The starting design is a 63-residue helical minibinder that rests mainly its second and third helices against a cyanobacterial VapC family toxin from a type II toxin-antitoxin system.

Target sequence: MIYVDTSFLAPLYIEETTSLQVEAYLRSQPPRQISISEWTQVEFASLVSRRVRMGELESEQVLTIFHTFEADCTNIYTVLNVSSLDFQLATSLLRQDKTTLRAGDALHLAIAQNHQVQEFLTLDKALANTAQTFGLAVSNGGIDL

Starting binder: MKTKEEKRKERLLEIYKEFREEGGGATGDFYKYAKEKAKEEGLDIEVYDIFEVFMFVRYVLPR

The binder's stretch from G25 to D29, where a loop enters helix 2, runs along target residues L12 to E15. On helix 3, F51 and F54 lie against target T68, while R58 and Y59 meet target D72. Two salt bridges flank this patch, binder R20 to target E23 and binder K35 to target E60. All structures here are predicted, and the binding calls are computed from them rather than measured.

## Round 1: G25Q

With G25Q, predicted binding is diminished. The glycine backbone hydrogen-bonds to target E15, whereas the glutamine variant cannot be placed reliably on the target. A long side chain may suit this loop poorly. The start remains the working design.

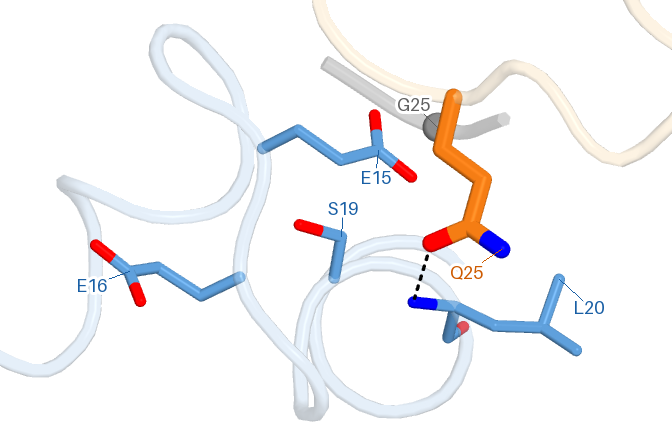
G25Q near target E15, S19 and L20, with the old side chain in gray, the new one in orange and target residues in blue. Only one of the repeated predictions is pictured each time, with dashes for its possible hydrogen bonds; the description keeps to bonds found in a majority of the models.

## Round 2: R20G, G25W, Y59D

Together, R20G, G25W and Y59D are expected to weaken binding. They remove the arginine that pairs with target E23, add bulk to the loop, and put an acid where tyrosine hydrogen-bonds to target D72. Any of these could hurt, but there is no dependable complex to inspect, and none is kept.

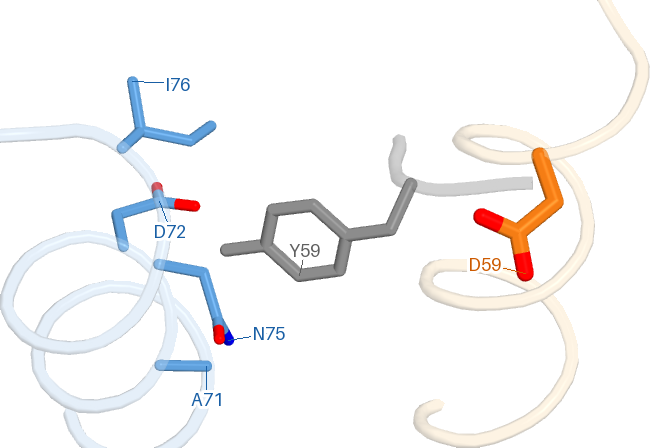
Y59D laid onto the earlier design's pose, beside target A71, D72, N75 and I76.

## Round 3: R58P

R58P seems inconsequential for predicted binding. Arginine touches target L12 and I76 and forms a salt bridge with D72, while proline finds no lasting partner. Binder Y59 also loses its hydrogen bonds to the target backbone. New contacts from binder F51 to target L63 and T64 may compensate. R58 stays.

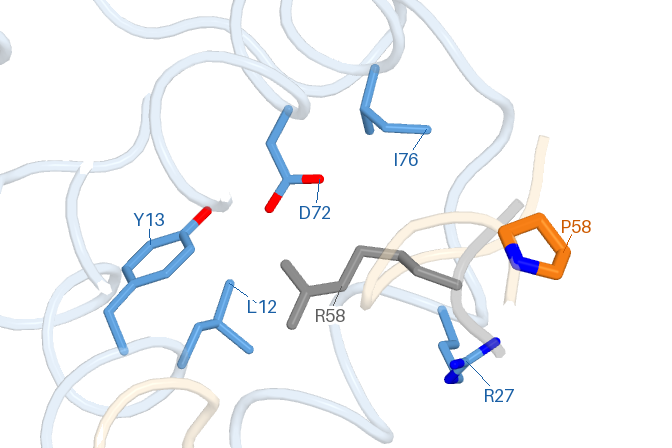
R58P with target L12, D72 and I76.

## Round 4: R58M

The R58M mutant is predicted to bind less avidly than the working design, and is dropped. Methionine cannot form the salt bridge to target D72, and the binder's placement becomes uncertain. Since proline gives up that same bridge at no apparent cost, the contacts don't explain this result.

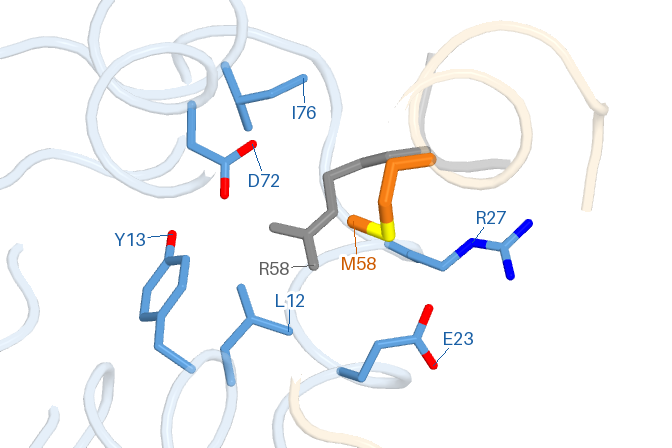
R58M amid target L12, R27, D72 and I76.

## Round 5: G28D, D29S, F51M

With G28D, D29S and F51M included, the binder is predicted to outbind the working design by a wide margin. D28 keeps the backbone hydrogen bond to target Y13, adds contacts with I14, L57 and I65, and hydrogen-bonds to the backbone of E15, despite lying near its charge. S29 replaces a like-charge encounter with target E15 by a hydrogen bond. M51 keeps target H67 and trades T68 for L63 and T64. The credit can't be divided here, and all three swaps carry forward.

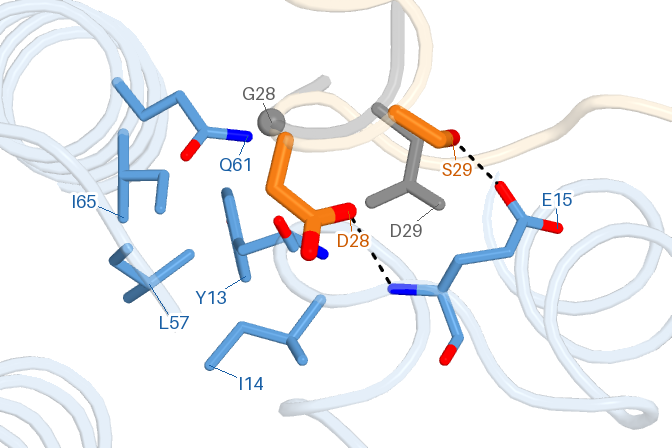
G28D and D29S with target Y13, I14, E15, L57, Q61 and I65.

## Round 6: G25S

For G25S, the computed call is neutral. The backbone hydrogen bond to target E15 gives way to a contact with target L20. Set beside the glutamine result, this suggests that staying small matters more than that particular bond. G25 is retained.

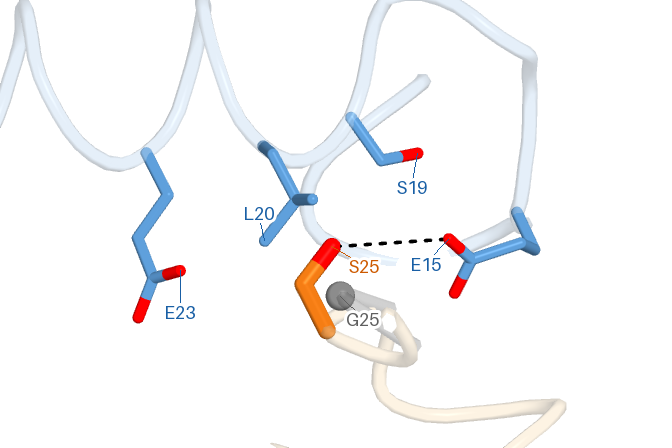
G25S near target E15 and L20.

## Round 7: A26D, T27P, S29D

With A26D, T27P and S29D, predicted binding is sharply diminished, and no trustworthy complex emerges. Both new acids occupy positions next to target E15, so repulsion is plausible. Proline also lacks the groups that T27 uses to hydrogen-bond to the backbone of target L12. The set is discarded.

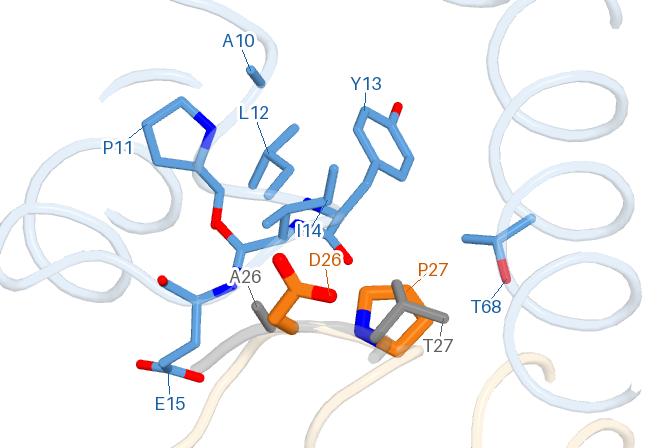
T27P and A26D laid onto the earlier design's pose, along target L12 to E15.

## Round 8: T27P

T27P alone is expected to improve binding, and it joins the working design. Proline gives up the hydrogen bonds to target L12 and sits against Y13 and T68. Binder K32 gains a contact with target Q61, although D28 loses its backbone bond to target Y13 and K35 its bridge to target E60. Proline often suits the first turn of a helix, so stiffening may outweigh those losses. The previous setback therefore probably involves one or both aspartates.

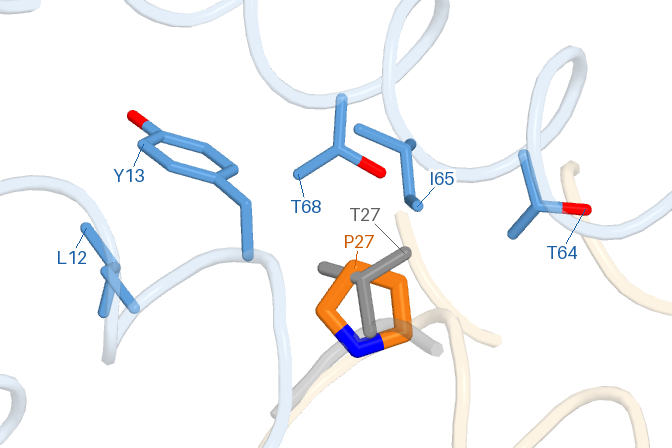
T27P with target L12, Y13 and T68.

## Round 9: A26Y

A26Y appears strongly unfavorable to predicted binding. Alanine nestles against target Y13, I14 and E15. Tyrosine reaches out to hydrogen-bond with target S19, L20 and E23, but binder positions 25 and 26 both lose their backbone bonds to E15. The ring likely disturbs the loop's close fit, so A26 stays.

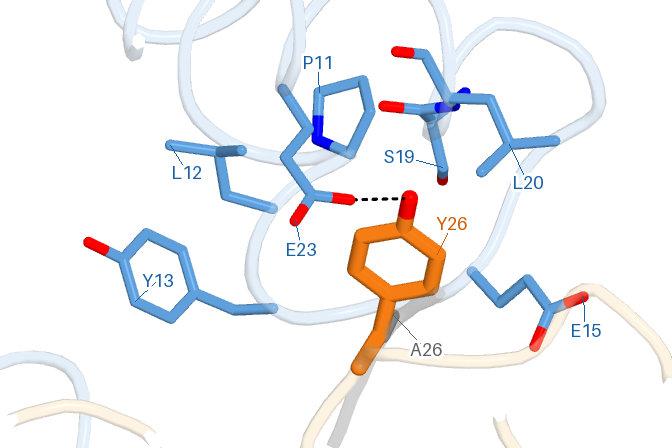
A26Y with target E15, S19, L20 and E23.

## Round 10: M51F

The M51F mutant is expected to bind less avidly than the working design. Methionine spans target L63, T64 and H67, while phenylalanine reaches only H67. This reversal isolates one swap from round 5 and suggests that a flexible chain follows the target helix better than a rigid ring. M51 is kept.

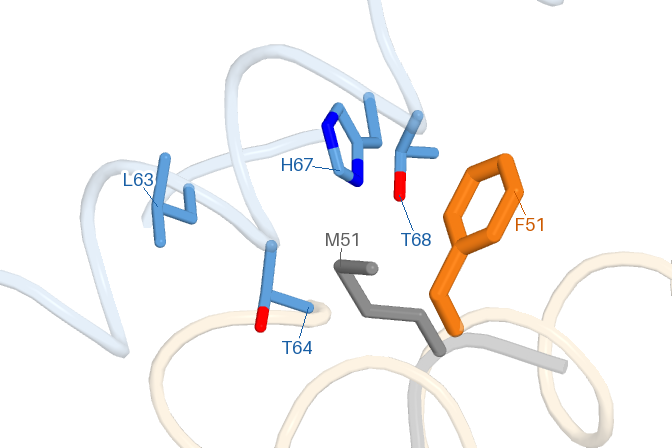
M51F against target L63, T64, H67 and T68.

## Round 11: V47Q, M51Y, R58D

Carrying V47Q, M51Y and R58D, the binder is predicted to fall far short of the working design, with no clear docking arrangement. The valine touching target E60 turns polar, position 51 is aromatic again, and an acid replaces the arginine paired with target D72. Their separate costs are unknown, and none carries forward.

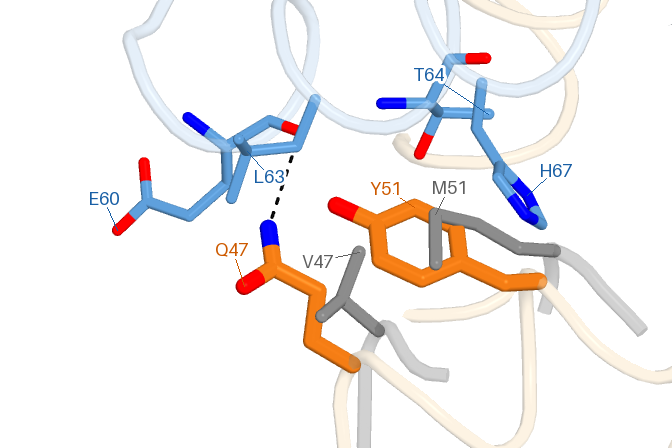
M51Y and V47Q near target E60, L63, T64 and H67.

## Round 12: G23S, P27D, R63E

For G23S, P27D and R63E, the computed call is strongly unfavorable. Beforehand, binder G23 only grazes target E15 and L20, P27 rests on target Y13 and T68, and R63 hydrogen-bonds to the backbone of target R27. Placing a charge in proline's spot could be costly, but the variant's position is too uncertain to tell. The working design stands.

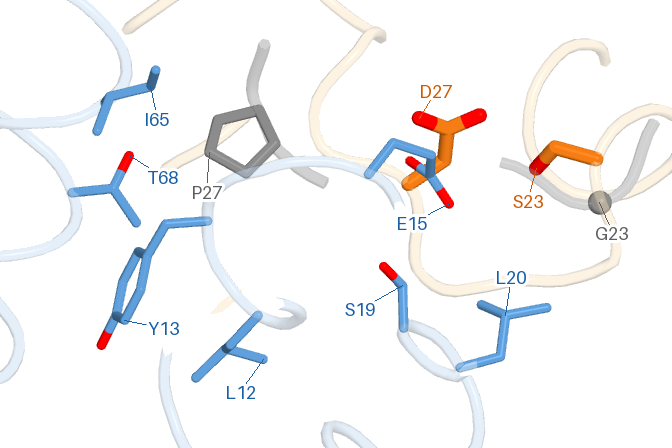
P27D and G23S laid onto the earlier design's pose, near target Y13, E15, L20 and T68.

## Round 13: A26S, R58Q, R63M

With A26S, R58Q and R63M, modelled binding is greatly diminished. S26 keeps alanine's contacts and adds hydrogen bonds to target E15. Q58 exchanges the salt bridge with target D72 for a hydrogen bond to target R27, which M63 no longer holds. Losing two positive charges against an acidic target may be the cost, though no swap is isolated. All are dropped.

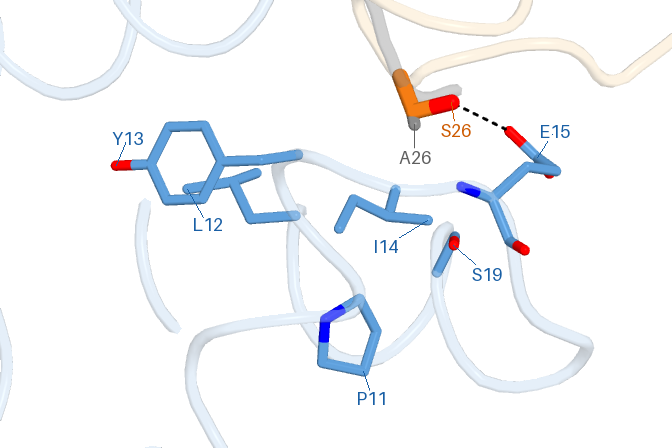
A26S beside target Y13, I14 and E15.

## Round 14: G23F, R58D, R63Q

G23F, R58D and R63Q are expected to weaken binding severely, and are not kept. The same two arginines go, an acid takes the position facing target D72, and a loop glycine becomes bulky. Charge may again contribute, but without a credible bound structure that remains a guess.

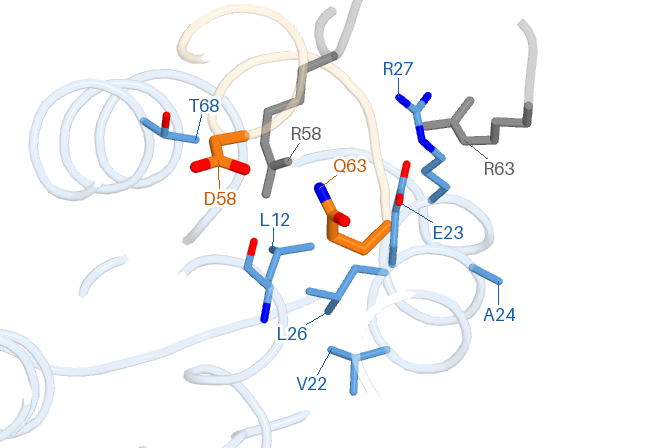
R58D and R63Q laid onto the earlier design's pose, near target L12, E23, R27 and T68.

## Round 15: F54Y

F54Y looks inconsequential for predicted binding. Either ring leans on target T68, and the added hydroxyl finds no partner. Binder Y31 loses a contact with target E58 without evident cost. The working design is unchanged.

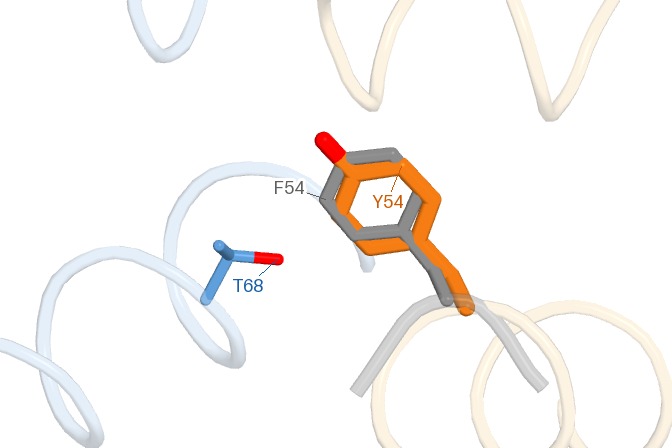
F54Y next to target T68.

## Round 16: F54L

The F54L mutant is predicted to bind more avidly, and becomes the working design. Phenylalanine presses on target T68, whereas leucine only brushes T64 and T68, so tighter contact here doesn't explain the gain. Perhaps a smaller hydrophobic side chain lets helix 3 settle more comfortably than either ring does.

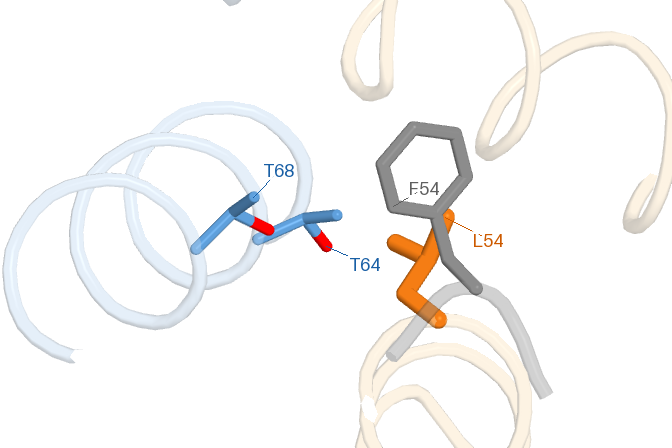
F54L with target T64 and T68.

## Round 17: D28N

With D28N included, the binder is expected to track the working design closely. Asparagine keeps the contacts with target I14 and I65 and the hydrogen bond to the E15 backbone, adds target L57, and removes the like-charge pairing. Shape and hydrogen bonding seem to count for more than charge here. D28 stays.

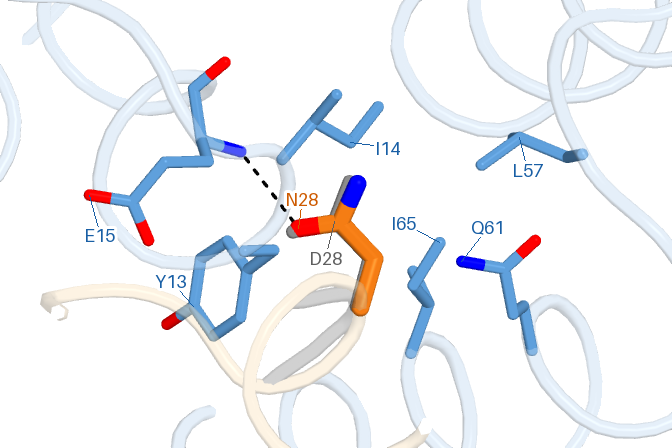
D28N among target I14, E15, L57, Q61 and I65.

## Round 18: F19D, L54E, Y59F

For F19D, L54E and Y59F, the computed call is strongly unfavorable. Binder position 19 loses its faint contact with target E15, and E54 hydrogen-bonds to target T68 but brings charge to a hydrophobic position. F59 still lies on target A71, N75 and I76, yet lacks tyrosine's hydrogen bonds to A71 and D72. Binder G25 and S29 also lose their bonds to target E15. No single swap can be blamed, and none is kept.

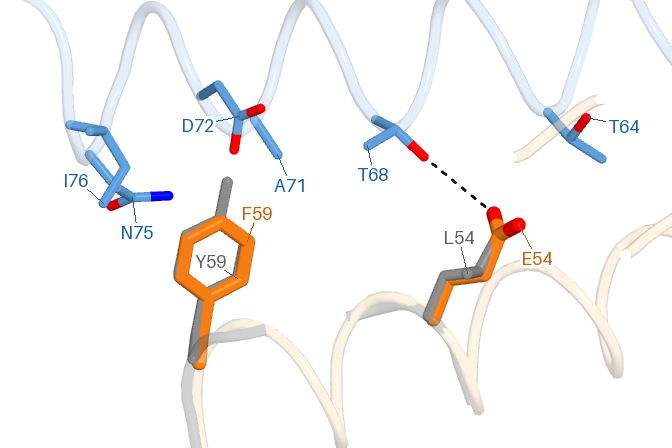
Y59F and L54E with target T68, A71, D72, N75 and I76.

## The final design and what the target wants

The best design is the one from round 16, which carries T27P, G28D, D29S, F51M and F54L and is predicted to bind far better than the start.

Final binder: MKTKEEKRKERLLEIYKEFREEGGGAPDSFYKYAKEKAKEEGLDIEVYDIMEVLMFVRYVLPR

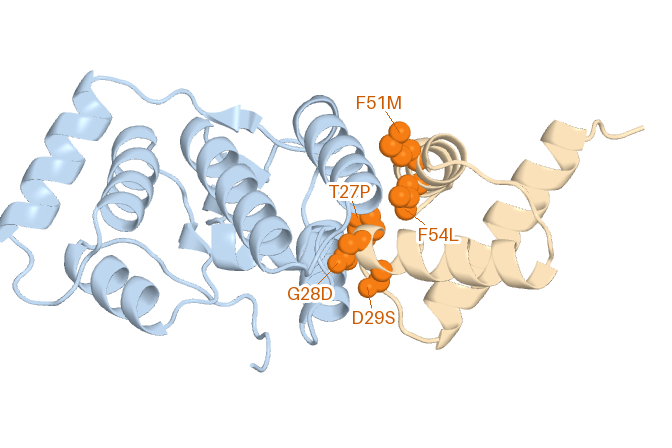
The whole final complex, with the target in pale blue, the binder in pale orange and side chains that differ from the start as orange spheres.

The predictions favor a compact binder segment against target Y13 to E15: glycine or serine at 25, alanine at 26, proline at 27, aspartate or asparagine at 28, and a small hydrogen-bonding residue such as serine at 29. Binder R20 and Y31 add polar contacts to target E23 and E60.

On helix 3, they favor methionine at 51 and leucine at 54 over aromatic rings, facing the target's T64 to T68 stretch. Binder R58 and Y59 engage target D72 and are sensible to keep, although proline is tolerated at 58 in the starting design and Y59 is never changed alone.

The clearest things to avoid are large side chains at binder positions 25 and 26. New acids at 26, 27, 29, 54, 58 or 59 also accompany weaker predicted binding, though always alongside other swaps. Near target E15 and D72, the safer expectation is a side chain that offers a hydrogen bond without crowding the fit.